Designing an antibody Fv against Helicobacter pylori jhp_0960

The site on the Helicobacter pylori UPF0150 protein jhp_0960 mixes aromatic and aliphatic side chains with acidic ones across strands, loops and a helix. The chemical problem is to cover the greasy surface without stripping water from polar groups and leaving them unpaired.

Target sequence: MLINAVIEKDENGYFAFVPFLKGCVSQGKSYEEALRNIKEAIELYLGDLEADELAFLSKKNSVIAPIEIAFA

Starting design: VH: EVQLVQSGAEVKKPGSSVKVSCKASGYLFKFDFISWVRQAPGQGLEWMGVILPFFDLPNYAQKFQGRVTITADESTSTAYMELSSLRSEDTAVYYCARLKSGYGFALDYWGQGTLVTVSS VL: NFMLTQPHSVSESPGKTVTISCTRSSGKGGGSKVQWYQQRPGSAPTTVIYEDSKRASGVPDRFSGSIDSSSNSASLTISGLKTEDEADYYCQSAKPSELLIVFGGGTKLTVL

Backbone model:
């Protein structure tokens, strides 16, 4: 199962969150740390779900689409 | 180093409200949950609620729903817990603690505690 | 939601081994992790075990945590018991999808 995470950087580190999983977040001092930590958070979140909830998530089709905007 | 420093002890009358602050330092405040836990004299730990400052996303224990408000101010790295309609049973030490979602929802750093006494 | 049940108290002699149980009521959400906290009188709790069996920094290896999925329970085991281990111990778990935290009722450990 593939789950999409968003990783953002600011001056103090990296923040990761999962748009489809409310409250599934993590952080790290590096991209690799944040990525490792969000994977663990996802695993804990999914382990809390019932089998039908997991089946529903596994059937979702989602894409990440970069949208180019002509913005002056 | 991570620190959570709470406001000082308070004495309140029944029916009033209390607002306890928790100032965080040494980590990325907006990116980790702050949880509030209380402990009445001689009693166990009682979870009250949690907030994730980044999303302004609070959640409350059912027992406190309607009486507790948990907020966060990112500009000051400070979380607040307000408990209203105080009763003598609300006399307790109130703790804030950092909750790490990627660590099994462990409370890895705790504030020093704030004693709130409710008496007439 | 669920509850975590701990014995009210346990006691044992110095040098011996004690086990404190933590039983989850009816068994949904089998992915939740269990933490253990030590609290001495007048102090804030401190973490001893997180994620079922991982020791927090500075915690002696005579403290160990384990899970028994068949009985829906967790255990904190303290071997080589010392008088400074006398404290209250709490287990804690969560439902991450609901942002819900649950504590056990606490166990007073007496070292005789």

All structures and binding outcomes here are computer predictions, not measurements. Numbering runs sequentially along each chain. Binder residues are marked heavy-chain or light-chain, and unmarked residues belong to the target. Each step is compared with the working design, the best so far.

Problem 1. Light-chain Gly29 grazes Asp48, while light-chain Ser97 lies against Tyr45 and hydrogen-bonds to Asp48. What does light-chain Gly29Asn/Ser97Lys do?

Solution. Predicted affinity is lower, and the starting design stays. The complex cannot be modelled reliably, so the cause is uncertain.

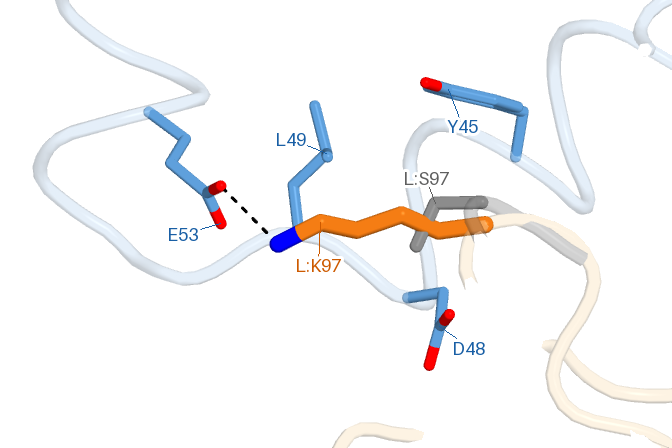
Light-chain Ser97Lys (old side chain gray, new orange) with target Tyr45, Asp48, Leu49 and Glu53 (blue). Each close-up shows one of several predicted models, with close polar atoms joined by dashes; the text goes by what most predictions agree on, which may be fewer bonds.

Problem 2. Heavy-chain Lys30 forms a salt bridge with Asp10, and light-chain Gly29 brushes Asp48. How does heavy-chain Lys30Tyr fare with light-chain Gly29Val?

Solution. The pair gives a predicted loss and is dropped. Tyrosine cannot keep the salt bridge, which may matter, but there is no dependable structure to consult.

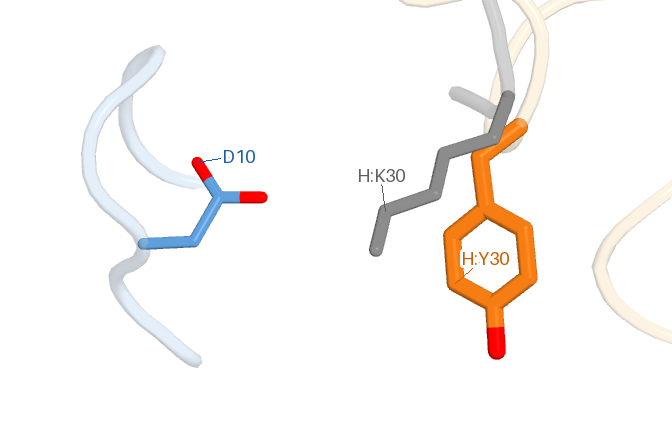
Heavy-chain Lys30Tyr with target Asp10.

Problem 3. In CDR-H3, heavy-chain Gly102 skims Val25, Glu40, Ala41 and Leu44, and heavy-chain Tyr103 skims Asn37 and Leu44. What follows from heavy-chain Gly102Leu/Tyr103Ile?

Solution. The step is predicted to be neutral and is not kept. The leucine meets Ser26 and Asn37, while the isoleucine finds no lasting partner. Contacts gained and lost elsewhere may cancel.

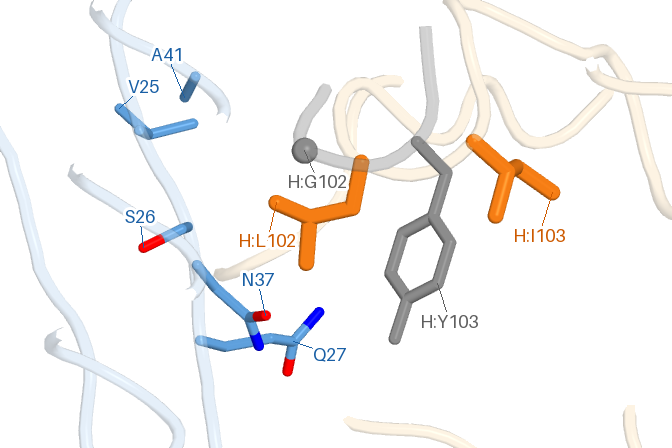
Heavy-chain Gly102Leu/Tyr103Ile with target Val25, Ser26, Asn37 and Ala41.

Problem 4. Light-chain Glu51 makes no regular contact, and light-chain Glu98 just reaches Asp48. What is the effect of light-chain Glu51His/Glu98His?

Solution. Predicted affinity is about the same, so both glutamates remain. Removing negative charge near an acidic surface brings no evident benefit, though the binding geometry is uncertain.

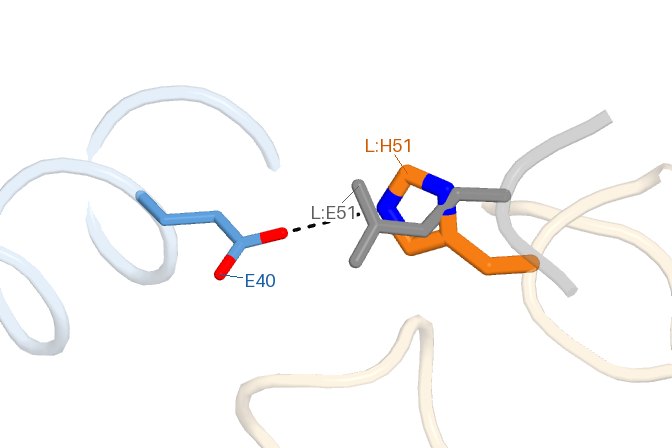
Light-chain Glu51His with target Glu40.

Problem 5. Heavy-chain Ser101 hydrogen-bonds to the Val25 backbone, light-chain Ser32 has no stable partner, and light-chain Pro96 rests on Leu44 and Asp48. What comes of heavy-chain Ser101Trp with light-chain Ser32Asn/Pro96Leu?

Solution. A predicted gain makes this the working design. The tryptophan contacts Gly23, Cys24, Ala41 and Tyr45 and hydrogen-bonds to the Ala41 backbone. The leucine keeps proline's contacts and bonds to Asp48 through its backbone, which now has the NH that proline lacks. The asparagine only grazes Asp48. Filling the space between target loop and helix plausibly helps, but no substitution is isolated.

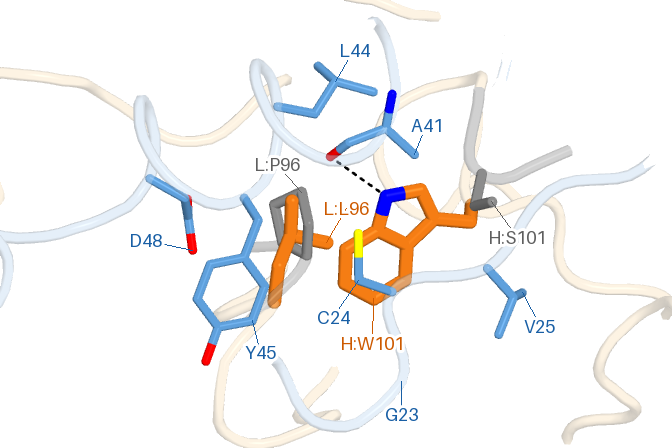
Heavy-chain Ser101Trp and light-chain Pro96Leu with target Gly23, Cys24, Ala41, Leu44, Tyr45 and Asp48.

Problem 6. Light-chain Asn32 grazes Asp48, light-chain Lys33 touches Leu44, light-chain Lys95 pairs with Glu53, and light-chain Leu96 engages Leu44 and Asp48. What does light-chain Asn32Tyr/Lys33Phe/Lys95Asn/Leu96Arg do?

Solution. Predicted affinity is far lower, and the set is discarded. No trustworthy structure emerges. Losing a salt bridge and putting a charge against Leu44 are possible causes.

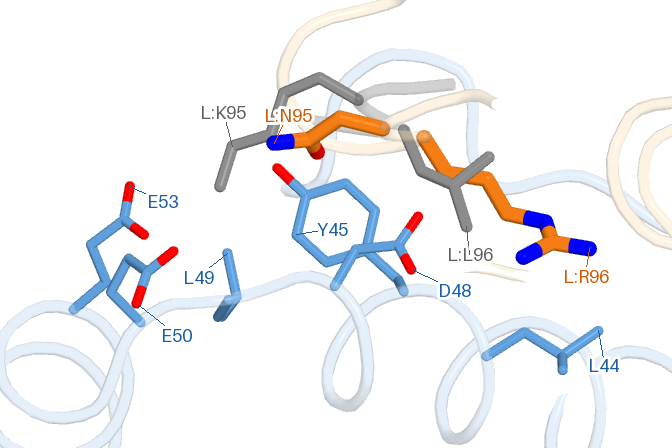
Light-chain Lys95Asn/Leu96Arg with target Leu44, Tyr45, Asp48 and Glu53.

Problem 7. Heavy-chain Phe31 lies against Phe15 and Gln27, while heavy-chain Tyr103 now has no persistent contact. How does heavy-chain Phe31His/Tyr103Arg fare?

Solution. Predicted affinity hardly moves, and the working design stands. Histidine keeps the packing and adds hydrogen bonds to Asp10 and Gln27, while arginine stays unengaged. The new bonds may only repay the cost of displacing water.

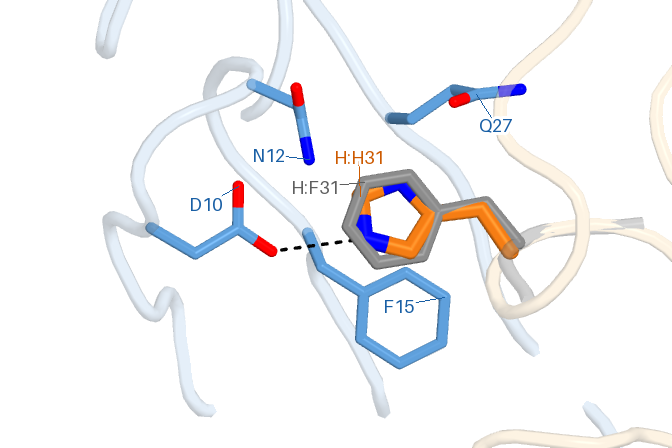
Heavy-chain Phe31His with target Asp10, Phe15 and Gln27.

Problem 8. Heavy-chain Lys100 brushes Gln27, light-chain Asn32 brushes Asp48, and light-chain Leu96 engages Leu44 and Asp48. What follows from heavy-chain Lys100Gln with light-chain Asn32Arg/Leu96Val?

Solution. The combination is predicted to be deleterious and is set aside. Arginine forms a salt bridge with Asp48 and valine preserves leucine's contacts, but glutamine has no partner. Among other shifts, light-chain Lys33 leaves Leu44 and light-chain Lys95 leaves Glu53, which may outweigh the new bridge.

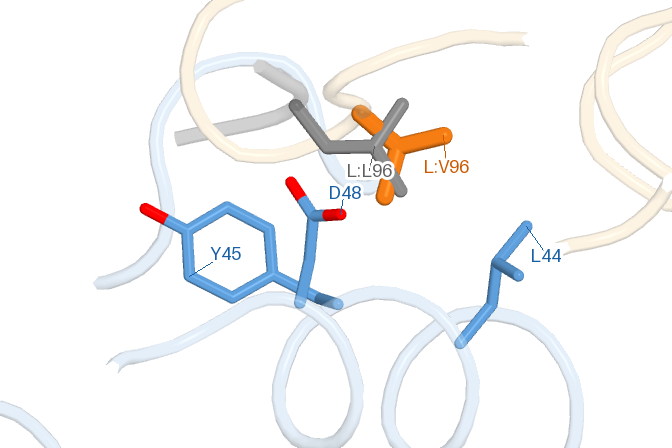
Light-chain Leu96Val with target Leu44, Tyr45 and Asp48.

Problem 9. Heavy-chain Phe31 touches Phe15 and Gln27, heavy-chain Asp32 hydrogen-bonds to Gln27, heavy-chain Phe33 covers Gly23, and heavy-chain Phe54 meets Phe15 and Phe17. What is the effect of heavy-chain Phe31His/Asp32Tyr/Phe33Tyr/Phe54Tyr?

Solution. Predicted affinity is slightly higher, and all four carry forward. Heavy-chain His31 hydrogen-bonds to Asp10 and Gln27, heavy-chain Tyr33 to the Gly23 backbone, and heavy-chain Tyr54 to Glu8. Heavy-chain Tyr32 leans on Gln27. Polar rings may suit these strands by covering hydrophobic surface while pairing with its polar neighbors, though individual contributions are unresolved.

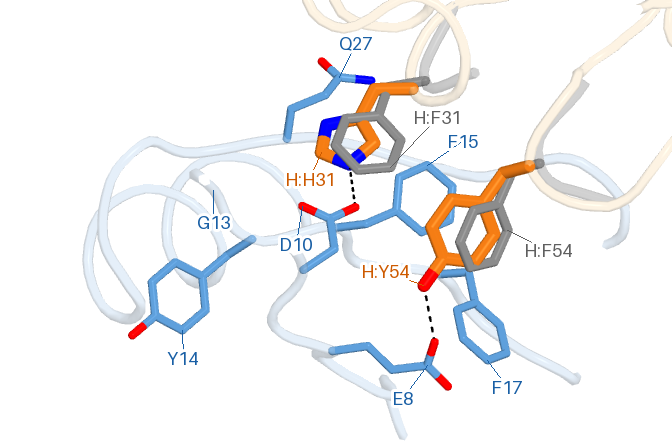
Heavy-chain Phe31His/Phe54Tyr with target Glu8, Asp10, Phe15, Phe17 and Gln27.

Problem 10. Heavy-chain His31 engages Asp10, Phe15 and Gln27, heavy-chain Tyr32 touches Gln27, and the light-chain Gly29 backbone now bonds to Glu50. What comes of heavy-chain His31Tyr/Tyr32Asn with light-chain Gly29Ile?

Solution. The result is predicted to be neutral, so nothing is adopted. The new tyrosine also reaches Asn12, Gly13 and Tyr14, and asparagine hydrogen-bonds to Gln27. However, isoleucine loses Glu50, and heavy-chain Trp101 shifts away from Gly23 and Cys24, possibly offsetting the added contacts.

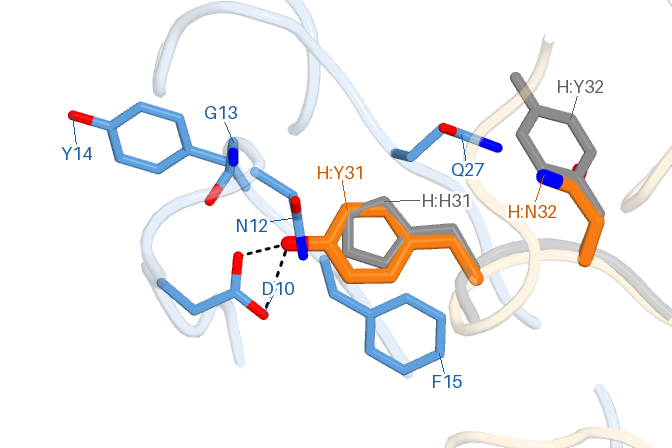
Heavy-chain His31Tyr/Tyr32Asn with target Asp10, Gly13, Phe15 and Gln27.

Problem 11. The ring of heavy-chain Tyr32 rests on Gln27. What does heavy-chain Tyr32Ser do alone?

Solution. It brings a predicted loss, and tyrosine stays. Serine makes no lasting contact, heavy-chain His31 loses its backbone bond to Gln27, and heavy-chain Tyr33 no longer presses against Gly23. Serine is probably too short to reach Gln27 and support this part of CDR-H1.

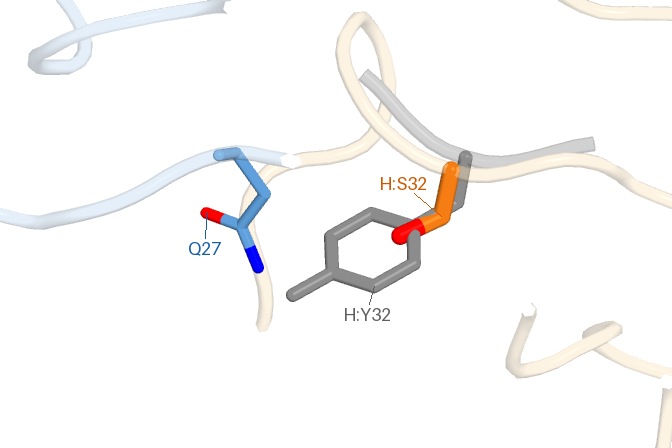
Heavy-chain Tyr32Ser with target Gln27.

Problem 12. Heavy-chain Trp101 sits among Gly23, Cys24, Ala41 and Tyr45, hydrogen-bonded to the Ala41 backbone. How does heavy-chain Trp101Phe fare?

Solution. The substitution is predicted to be beneficial and joins the working design. Phenylalanine touches the same residues without the hydrogen bond, and light-chain Lys95 regains its salt bridge with Glu53, lost in step 9. The smaller ring may fit more comfortably, making that hydrogen bond dispensable.

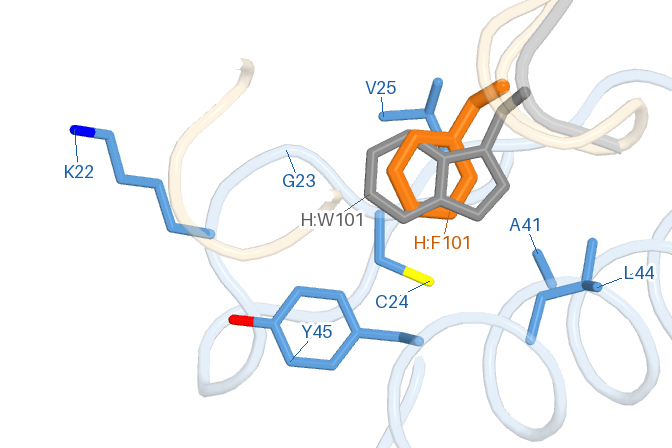
Heavy-chain Trp101Phe with target Gly23, Cys24, Ala41 and Tyr45.

Problem 13. Heavy-chain Ala106 has no regular target partner, and light-chain Asn32 now hydrogen-bonds to the Gly47 backbone. What follows from heavy-chain Ala106Pro with light-chain Asn32Ser?

Solution. Predicted affinity is lower, and neither is retained. The serine backbone bonds to Asp48 instead, and light-chain Gly29 loses Glu50. Proline remains unengaged but might strain CDR-H3. The contacts do not settle the cause.

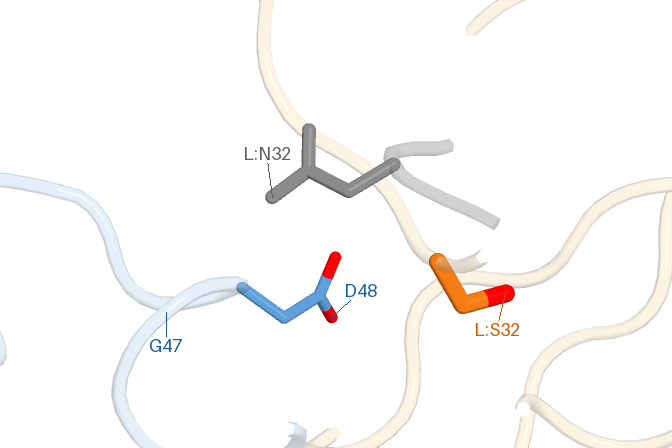
Light-chain Asn32Ser with target Gly47 and Asp48.

Problem 14. Heavy-chain Leu28 lies against Asn12, while heavy-chain Phe105 makes no sustained target contact. What is the effect of heavy-chain Leu28Thr/Phe105Gly?

Solution. There is a predicted gain, and both are kept. Threonine hydrogen-bonds to Asp10 and Asn12, so its hydroxyl seems well matched to this polar corner. Glycine has no target partner but could contribute by changing how CDR-H3 settles.

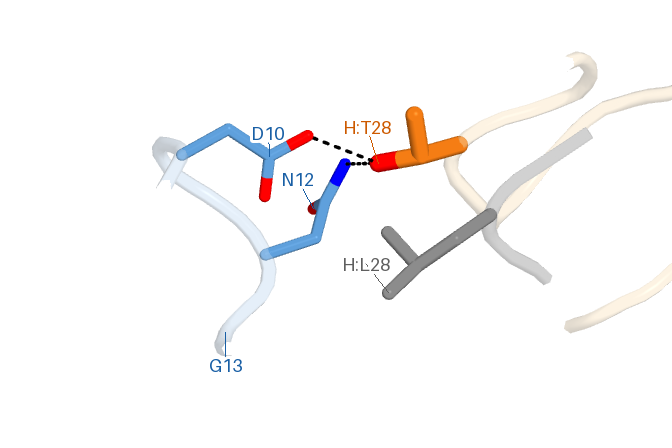
Heavy-chain Leu28Thr with target Asp10, Asn12 and Gly13.

Problem 15. Light-chain Asn32 now lacks a stable partner, while light-chain Leu96 touches Leu44 and bonds through its backbone to Asp48. What comes of light-chain Asn32Arg/Leu96Val here?

Solution. A slight predicted gain brings the pair into the working design. Arginine lies along Leu44 and Gly47 and hydrogen-bonds to the Glu43 and Leu44 backbones, perhaps securing the helix, while valine keeps leucine's contacts. Step 8 combined this pair with heavy-chain Lys100Gln in an earlier design, and either difference could explain the opposite outcome.

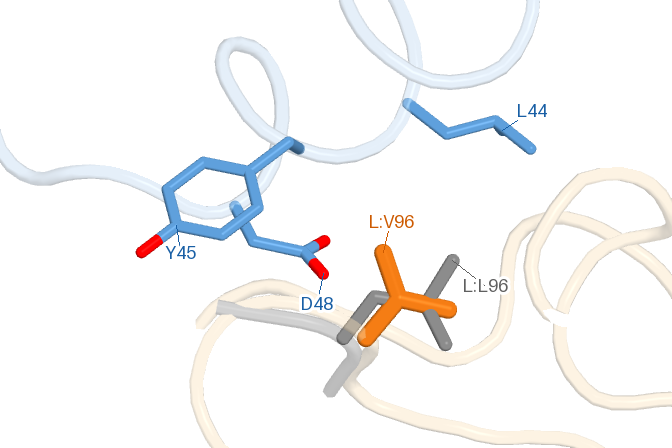
Light-chain Leu96Val with target Leu44, Tyr45 and Asp48.

Problem 16. Heavy-chain Leu57 touches Lys22, light-chain Lys33 touches Leu44, light-chain Glu51 sits near the similarly charged Glu40, and light-chain Ser97 engages Tyr45 and Asp48. How does heavy-chain Leu57Thr fare with light-chain Lys33Met/Glu51Tyr/Ser97Tyr?

Solution. The set is predicted to be deleterious and is dropped. Methionine keeps Leu44, the charge repulsion disappears, and light-chain Tyr97 extends to Leu49 and Glu53. Yet threonine loses Lys22, and light-chain Gly30 and light-chain Lys95 both release Asp48, which may cost more.

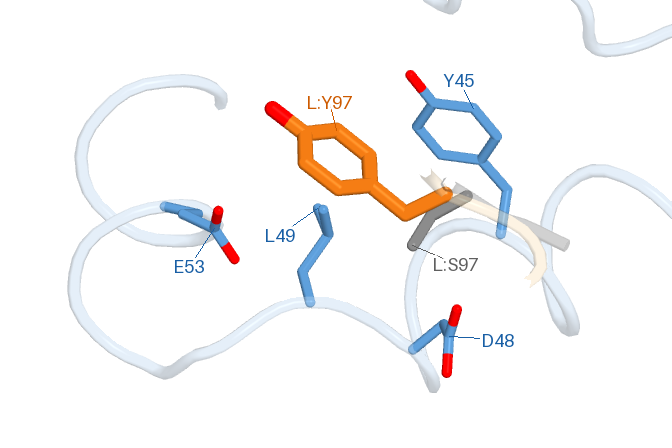
Light-chain Ser97Tyr with target Tyr45, Asp48, Leu49 and Glu53.

The best design overall comes from step 15. Its interface is modelled with confidence, and its predicted affinity is far higher than at the start.

Final design: VH: EVQLVQSGAEVKKPGSSVKVSCKASGYTFKHYYISWVRQAPGQGLEWMGVILPYFDLPNYAQKFQGRVTITADESTSTAYMELSSLRSEDTAVYYCARLKFGYGGALDYWGQGTLVTVSS VL: NFMLTQPHSVSESPGKTVTISCTRSSGKGGGRKVQWYQQRPGSAPTTVIYEDSKRASGVPDRFSGSIDSSSNSASLTISGLKTEDEADYYCQSAKVSELLIVFGGGTKLTVL

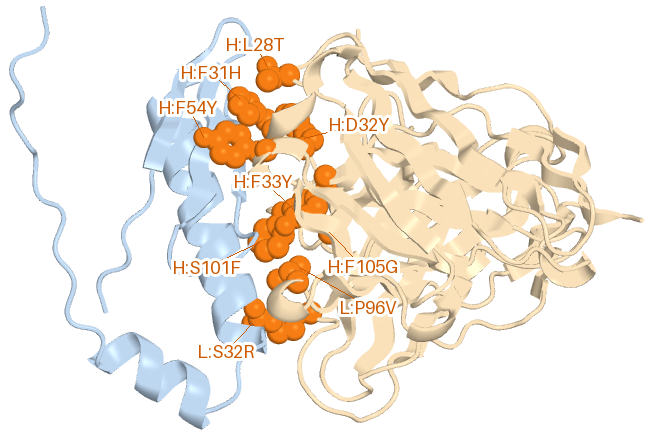
The final complex, with the target pale blue, the binder pale orange and side chains that differ from the start as orange spheres.

The predictions favor an aromatic ring at heavy-chain position 101, between the target's Gly23 and Cys24 and its Ala41 and Tyr45, with phenylalanine preferred to tryptophan. They also favor a side chain at heavy-chain position 32 long enough to reach Gln27. These two lessons rest on single substitutions.

The remaining preferences come from combined changes and are less certain. Around the strands, the predictions favor a small hydroxyl at heavy-chain position 28 for Asp10 and Asn12, and polar rings at heavy-chain positions 31, 33 and 54. Hydrophobic heavy-chain positions 52, 55 and 57 cover Val25, Phe17 and Lys22. Along the helix, the favored design has arginine at light-chain position 32, an aliphatic residue with a free backbone NH at light-chain position 96, and backbone hydrogen bonds to Asp48.

The predictions argue against serine at heavy-chain position 32. More tentatively, they discourage large residues at light-chain position 97 and changes that disturb the light-chain contacts around Leu44 and Asp48. An added hydrogen bond or salt bridge is no assurance of a predicted gain, especially when existing contacts give way.